The target was a MarR family winged helix-turn-helix transcriptional regulator from Vibrio.

Target sequence: MSNLTQVIDRFYHDMAINDLRIMNGSLEQSKLSYHSILYLDIIMAYPGKYTASEIADLLMVARPAVTQKLNALEKLDLIKKVQCCNDKRKHYLYPNLETFPEKSQYNQTDNCVEAKLKEVYSQSELDKFCEILGFVGKLYKKIN

Starting nanobody, numbered sequentially along its chain: EVQLVESGGGLVQAGGSLRLSCVASGISIANDYLAWYRQPPGNERDWVATIDDDETEYADSVKGRFTVSRDNAKNTLYLQMNSLEPEDTATYYCWDYDNRIWGQGTLVTVSS

In silico complex, binder last:
Amino acid sequence: MSNLTQVIDRFYHDMAINDLRIMNGSLEQSKLSYHSILYLDIIMAYPGKYTASEIADLLMVARPAVTQKLNALEKLDLIKKVQCCNDKRKHYLYPNLETFPEKSQYNQTDNCVEAKLKEVYSQSELDKFCEILGFVGKLYKKIN
Amino acid sequence: EVQLVESGGGLVQAGGSLRLSCVASGISIANDYLAWYRQPPGNERDWVATIDDDETEYADSVKGRFTVSRDNAKNTLYLQMNSLEPEDTATYYCWDYDNRIWGQGTLVTVSS
Repeated sequence: MSNLTQVIDRFYHDMAINDLRIMNGSLEQSKLSYHSILYLDIIMAYPGKYTASEIADLLMVARPAVTQKLNALEKLDLIKKVQCCNDKRKHYLYPNLETFPEKSQYNQTDNCVEAKLKEVYSQSELDKFCEILGFVGKLYKKIN
Repeated sequence: EVQLVESGGGLVQAGGSLRLSCVASGISIANDYLAWYRQPPGNERDWVATIDDDETEYADSVKGRFTVSRDNAKNTLYLQMNSLEPEDTATYYCWDYDNRIWGQGTLVTVSS
């Protein structure tokens, strides 16, 4: 009998495999590391919110490592740095794209998963699942 | 159809107050990471405030003057703007990270 911890661990493992398969199937993947894509996703999620220093604090990573990754993304024109008008030493990070090829494959996969779930479970069961899954995600985000 | 619609913008004198609303339709925003941005003419959209659950965060330029809040029953995100300054003049947008969607914007003009 699986407990909640083991179910969550298996789900995370399966999602990580899915991520790698999607990334490896894209021509853009050959130019970007997995780590660089994670930085890009943060910047796309929070346009204009963070400086490089704040990203370093958020991820608990040394500033030079963050700067190196951001410079690589900027050279590829995937992000831009915009100077703060109130402190010319601060540059805020913006995406220079609206989406990337892997996003379309994620959307297609999500649609297929949703369709399969609706074939098997009632709306009431799926509503409860969404509530529980959302709560789990919020807990992981807050604990660390 | 999924959309975010901002309202409550307008012309206000410096020192005045406005309350912006962002009403979601076609989605629930109850568990979402939501933000307000503003775009001064000819500039990028600047981050203003974020709400995630009951946790809020503000840009330094608006801290103490602006308050973000959410009413889940009305599926609505709010921005209370007090002590407005001419530098607050911009088109204000709501952003839903979970759904990766922007609103259409509402113009705020603060006159001296």

All structures and changes in binding described here were predicted by computation, and none was confirmed by measurement.

## Step 1: Y97A

Y97A was a probable improvement in predicted binding, and the variant became the parent sequence. In the binder's CDR3, Tyr97 had rested against target Ala45, whereas alanine only grazed Ala45 and Tyr46. Binder Trp95 gained packing against target Pro47, and binder Arg100 against Ala45. Removing the ring may have let these neighbors settle closer.

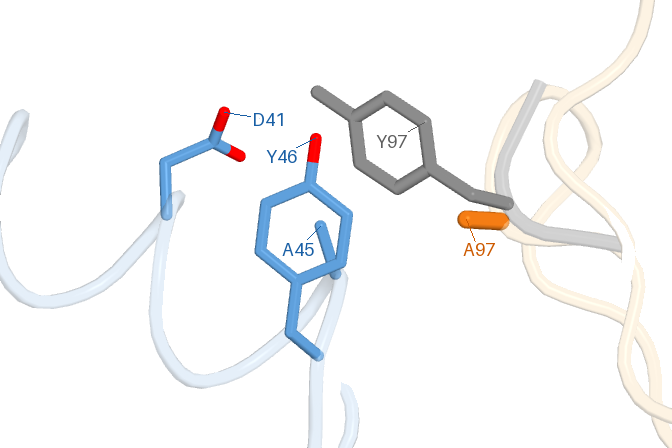
Y97A beside target Asp41, Ala45 and Tyr46, with the old side chain gray, the new one orange and the target blue. Dashes in these pictures mark polar contacts in a single prediction; some don't hold up in repeat predictions, and the text doesn't count them.

## Step 2: T50Q, D53Q, W95Y

With T50Q, D53Q and W95Y, the complex was predicted to hold less tightly than that of the parent sequence. In CDR2, Gln50 gained a hydrogen bond to target Lys49, but neutral Gln53 gave up the salt bridge to target Lys142. Tyr95 preserved the hydrogen bond to the backbone of target Ala45, yet its smaller ring no longer covered Pro47. Either loss could have outweighed the gain.

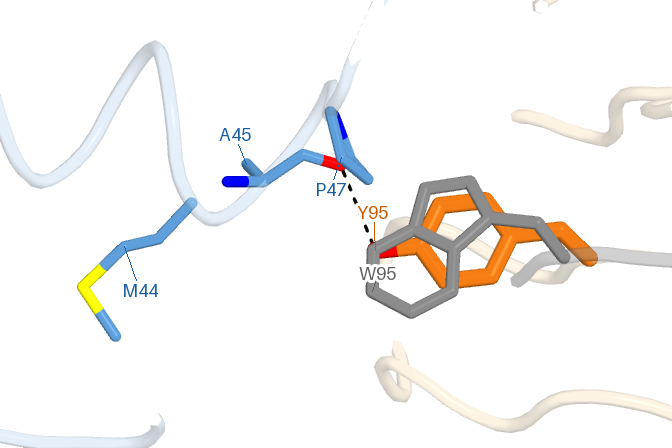
W95Y beside target Met44, Ala45 and Pro47.

## Step 3: T50R, E57K

Relative to the parent sequence, T50R with E57K greatly weakened the predicted association, leaving no reliable model of the complex. Binder Glu57 had formed a salt bridge with target Lys49, and Thr50 had lain at the edge of the same lysine. Placing positive charges at both CDR2 positions probably turned attraction into repulsion.

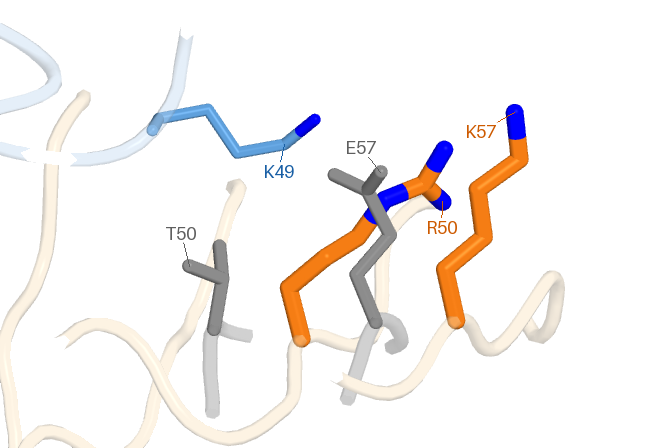
E57K and T50R near target Lys49.

## Step 4: S28N

S28N was probably neutral for predicted binding, and the parent sequence was retained. Neither serine nor asparagine at this CDR1 position made lasting contact with the target, so the exchange of small polar groups had little to act on.

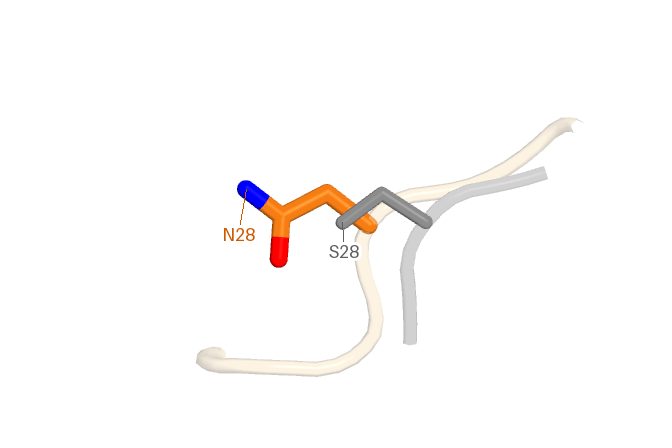
S28N, with no target residue near enough to draw.

## Step 5: Y33H

The Y33H variant was predicted to bind about as tightly as the parent sequence and was not adopted. In CDR1, Tyr33 had packed against target Tyr46 and hydrogen-bonded to Lys49; histidine merely brushed Tyr46. Binder Trp102 also lost its packing on target Pro47. New contacts, from binder Thr50 and Ala97 to Tyr46 and from Arg100 to target Met44, may have compensated.

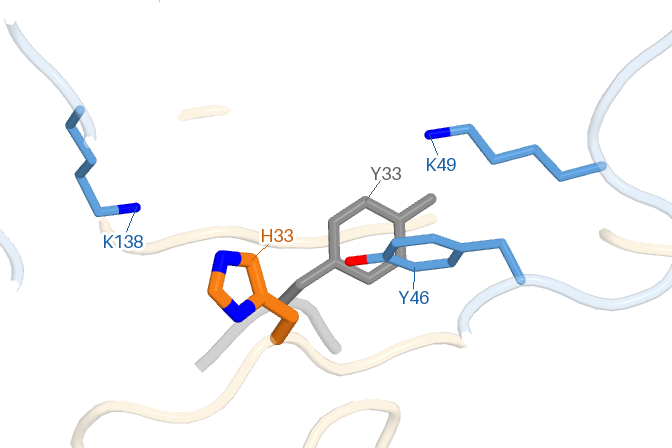
Y33H beside target Tyr46, Lys49 and Lys138.

## Step 6: D52N, W95G, R100Y

Together, D52N, W95G and R100Y sharply weakened the computed association, and no dependable binding arrangement emerged. The changes removed the charge that paired binder Asp52 with target Lys138 and Lys141, the Trp95 ring that covered target Ala45 and Pro47, and the charge that paired Arg100 with target Asp41. The damage could not be assigned to any one of them.

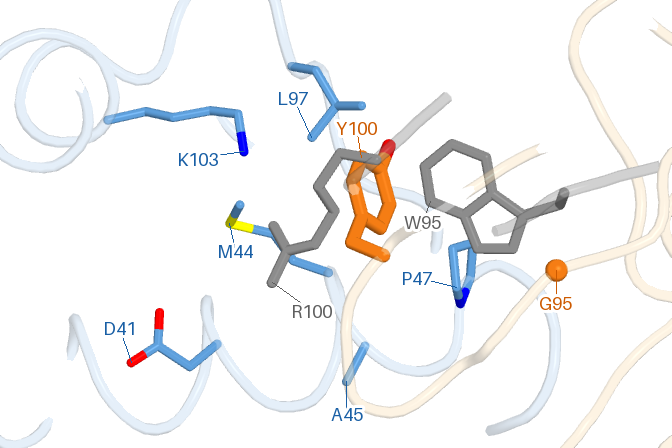
R100Y and W95G near target Asp41, Met44, Ala45 and Pro47.

## Step 7: N31S, D52T, E55K

N31S, D52T and E55K amounted to a probable impairment of predicted binding. Binder Ser31 gained a hydrogen bond to target Lys138, but Thr52 lost the aspartate's salt bridges to Lys138 and Lys141. Glu55 had skirted target Lys142, while Lys55 made no steady contact. Making CDR2 less acidic at these positions probably suited the lysine-rich target helix poorly.

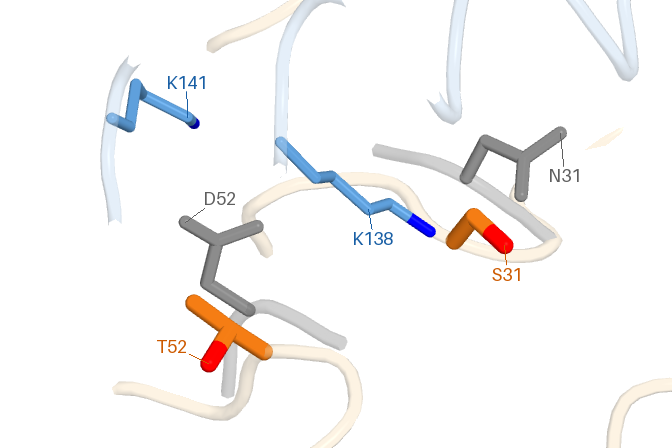
N31S and D52T near target Lys138 and Lys141.

## Step 8: Y33F, R100S

The variant carrying Y33F and R100S was predicted to bind far less tightly than the parent sequence, and its placement on the target was uncertain. Phenylalanine lacked the hydroxyl for bonding to target Lys49, and serine could not replace the arginine's salt bridge to target Asp41. Since Y33H had shed the Lys49 bond without evident cost, R100S was the likelier cause.

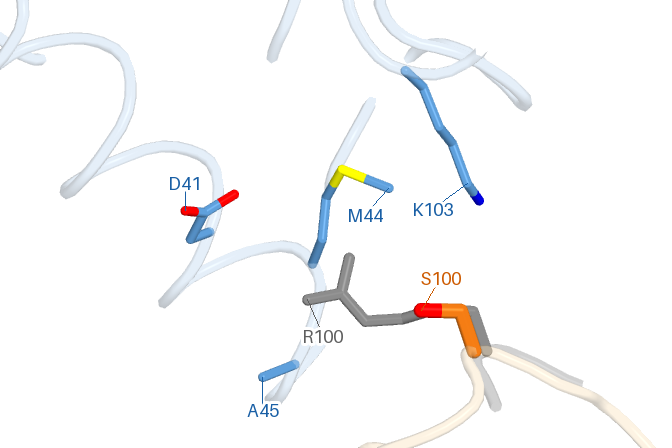
R100S near target Asp41, Met44, Ala45 and Lys103.

## Step 9: N31S, E55D

Relative to the parent sequence, N31S with E55D left the predicted association essentially unaltered, and neither was kept. Binder residue 31 still only grazed target Lys138, as residue 55 did Lys142. This tolerance of Ser31 suggested that the loss in step 7 had come from the accompanying changes.

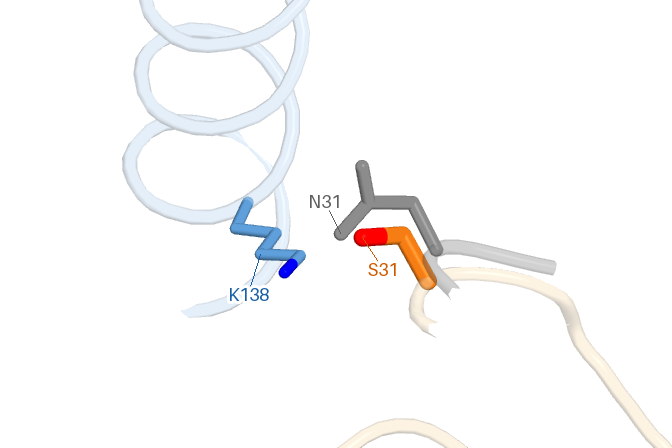
N31S beside target Lys138.

## Step 10: Y33W, R100D

Y33W with R100D was a probable impairment, and a large one, with no credible complex predicted. Aspartate at binder position 100 would have faced target Asp41 with a like charge. The bulkier Trp33 might also have crowded target Tyr46 and Lys49, so the blame could not be divided.

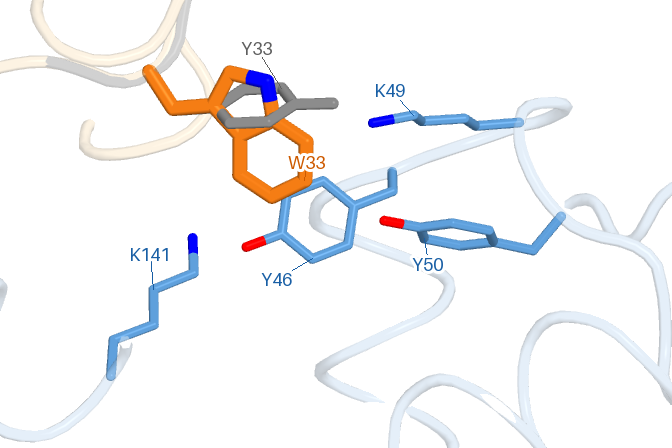
Y33W, laid onto the parent sequence's pose, near target Tyr46, Lys49, Tyr50 and Lys141.

## Step 11: Y33E, D53R

With Y33E and D53R, the complex was predicted to hold more tightly, and this variant became the parent sequence. Binder Glu33 gave up the bond to target Lys49 but still packed against Tyr46, now hydrogen-bonding to it and forming a salt bridge with Lys141. Arg53 surrendered the salt bridge to target Lys142, lay along Phe135 and Lys138, and hydrogen-bonded to the backbone of Glu131.

Nearby, binder Asn31 gained packing against Glu131, the Asp52 backbone bonded to Lys138, and Glu55 paired with that lysine. Arginine's long chain and hydrogen-bonding tip apparently suited this helix despite its positive charge, although neither change was tested alone.

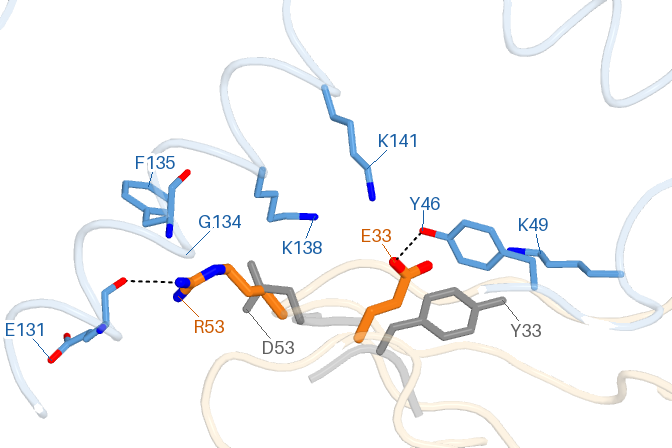
D53R and Y33E among target Tyr46, Glu131, Phe135, Lys138 and Lys141.

## Step 12: A97V

Compared with the new parent sequence, A97V did not appreciably alter the predicted association, and alanine stayed. Valine packed more fully against target Ala45 and Tyr46, and binder Asp54 gained a salt bridge to target Lys138. The contacts did not explain why these additions brought no benefit.

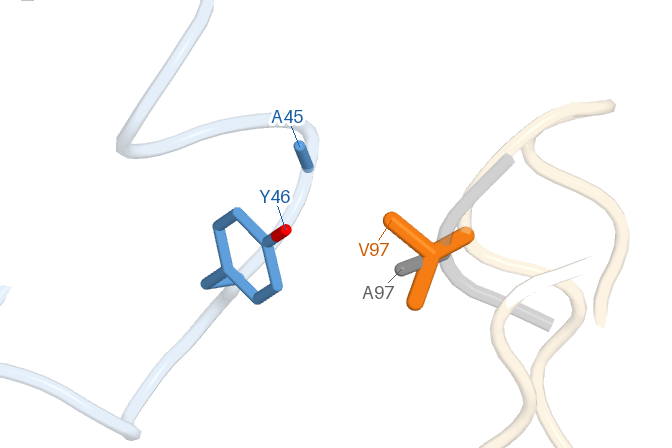
A97V beside target Ala45 and Tyr46.

## Step 13: R53D, E57L, R100K

R53D, E57L and R100K together were a probable impairment of modelled binding. Binder Asp53 formed a salt bridge with target Lys138 but reached neither Glu131 nor Phe135, and the neighboring contacts gained in step 11 disappeared. Leu57 forfeited the salt bridge to target Lys49. Lys100 preserved the pairing with target Asp41 and the packing on Met44 and Ala45, which pointed toward the CDR2 changes as the cause.

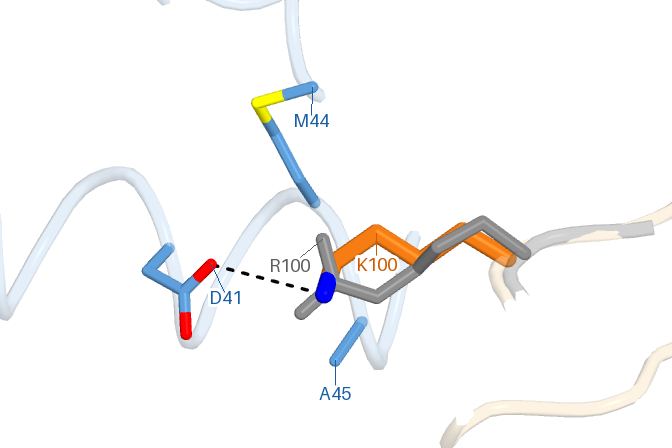
R100K beside target Asp41, Met44 and Ala45.

## Step 14: E55P

The E55P variant was predicted to bind less tightly than the parent sequence. Binder Glu55 had by now formed salt bridges with target Lys138 and Lys142, whereas proline only brushed Lys142. The backbone hydrogen bond from binder Asp52 to Lys138 also vanished. Loss of the charge probably mattered, and proline's rigid ring may have reshaped CDR2 as well.

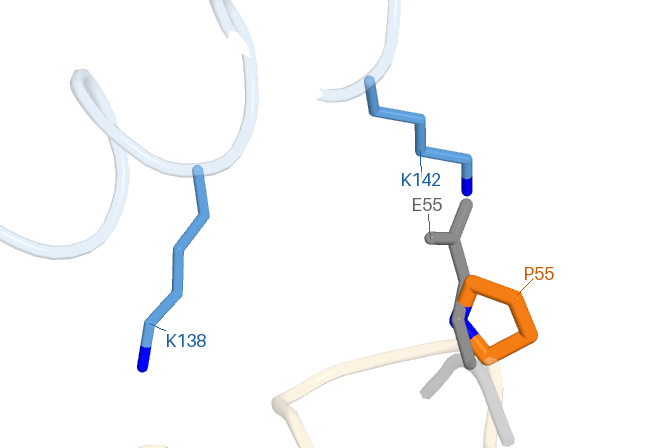
E55P near target Lys138 and Lys142.

## Step 15: N31W, E55D, D98N

Relative to the parent sequence, N31W, E55D and D98N strengthened the predicted association, and all were carried forward. Binder Trp31 packed against target Glu131 as asparagine had, perhaps over a broader surface. The shorter Asp55 let go of target Lys142 but packed against Lys138 and kept that salt bridge, while binder Asp52 lost its own to Lys138. Position 98 in CDR3 made no steady contact before or after. The contacts did not clearly account for the gain.

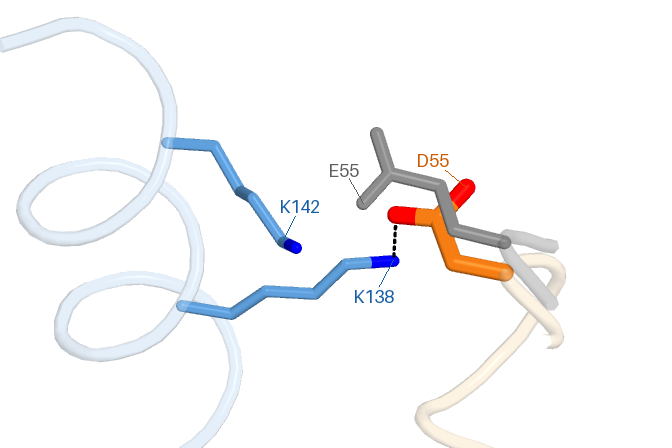
E55D near target Lys138 and Lys142.

## Step 16: S28N

S28N on the new parent sequence probably made no difference to predicted binding and was not kept. The residue again stayed clear of the target. Binder Arg100 no longer lay close to the like charge of target Lys103, but this brought no evident benefit.

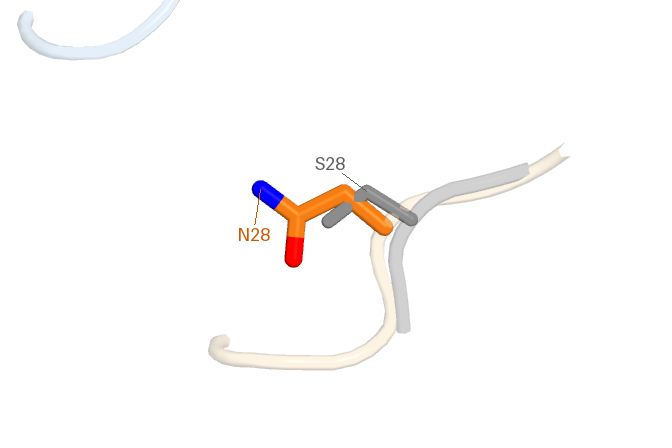
S28N, with no target residue within drawing distance.

## Step 17: R53A, D54S

With R53A and D54S, the complex was predicted to hold less tightly than that of the parent sequence. Binder Ala53 still touched target Lys138 but could neither reach Phe135 nor bond to the Glu131 backbone. Ser54 lost the aspartate's faint contact with Lys138, and binder Asp52 stopped packing there. Shortening the arginine was the more plausible cause, since it had made the more extensive contacts.

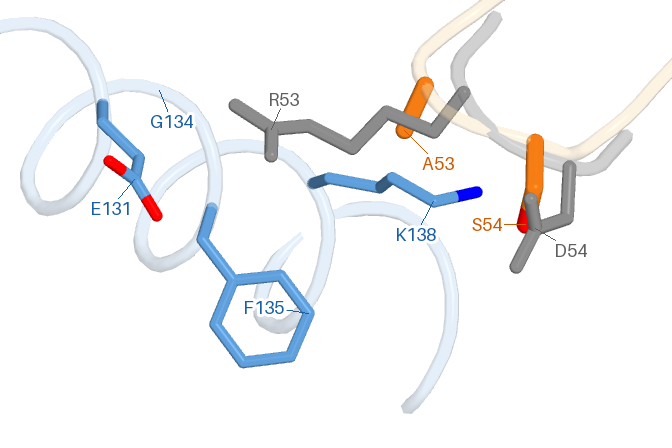
R53A and D54S near target Glu131, Gly134, Phe135 and Lys138.

## Step 18: E33Y, R53E, R100K

In combination, E33Y, R53E and R100K greatly weakened the predicted association. Binder Tyr33 only skimmed target Tyr46 and Lys141, losing the glutamate's hydrogen bond and salt bridge, and Glu53 barely reached target Gly134 and Lys138. Lys100 still packed against target Met44 and Ala45 but, unlike in step 13, did not pair with Asp41. New packing from binder Trp31 to target Cys130 and from Ala97 to Ala45 evidently did not compensate.

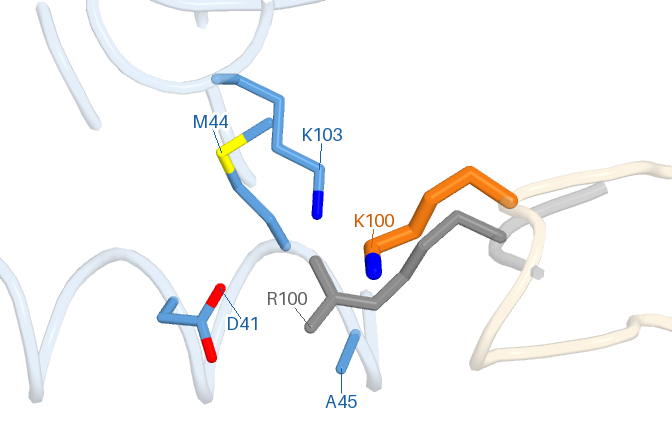
R100K near target Asp41, Met44, Ala45 and Lys103.

## What the target asked of a binder

The best design was the parent sequence from step 15, carrying N31W, Y33E, D53R, E55D, Y97A and D98N. It was predicted to bind far better than the starting nanobody, with a confidently modelled interface.

Final sequence: EVQLVESGGGLVQAGGSLRLSCVASGISIAWDELAWYRQPPGNERDWVATIDRDDTEYADSVKGRFTVSRDNAKNTLYLQMNSLEPEDTATYYCWDANNRIWGQGTLVTVSS

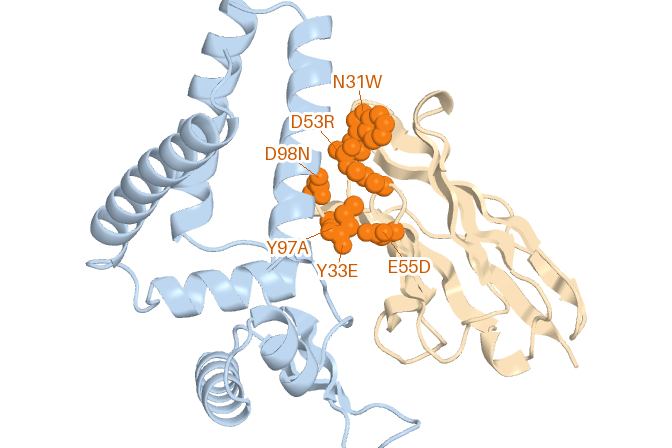
The final complex, with the target pale blue, the binder pale orange and side chains that differ from the start as orange spheres.

Around target Asp41 to Pro47, the predictions favored binder Arg100 paired with Asp41, a broad Trp95 ring over Ala45 and Pro47, and a small residue at 97, either alanine or valine. The framework completed the interface, with binder Tyr37 and Trp102 on target Pro47, Trp47 on Lys49, Glu44 paired with Lys80, and the Arg45 backbone bonded to Tyr94.

Facing the target's lysines, the predictions favored acidic binder residues: Glu57 for Lys49, Glu33 for Lys141, and Asp52 with an acid at 55 for Lys138. Position 53 was the exception, where arginine reached target Phe135 and the Glu131 backbone, while Trp31 also rested against Glu131.

The predictions disfavored proline at binder position 55, positive charges facing target Lys49, removal of the acid at 52, and replacement of Arg53, Trp95 or Arg100. Apart from the proline, these lessons came from combined changes and remained inferences.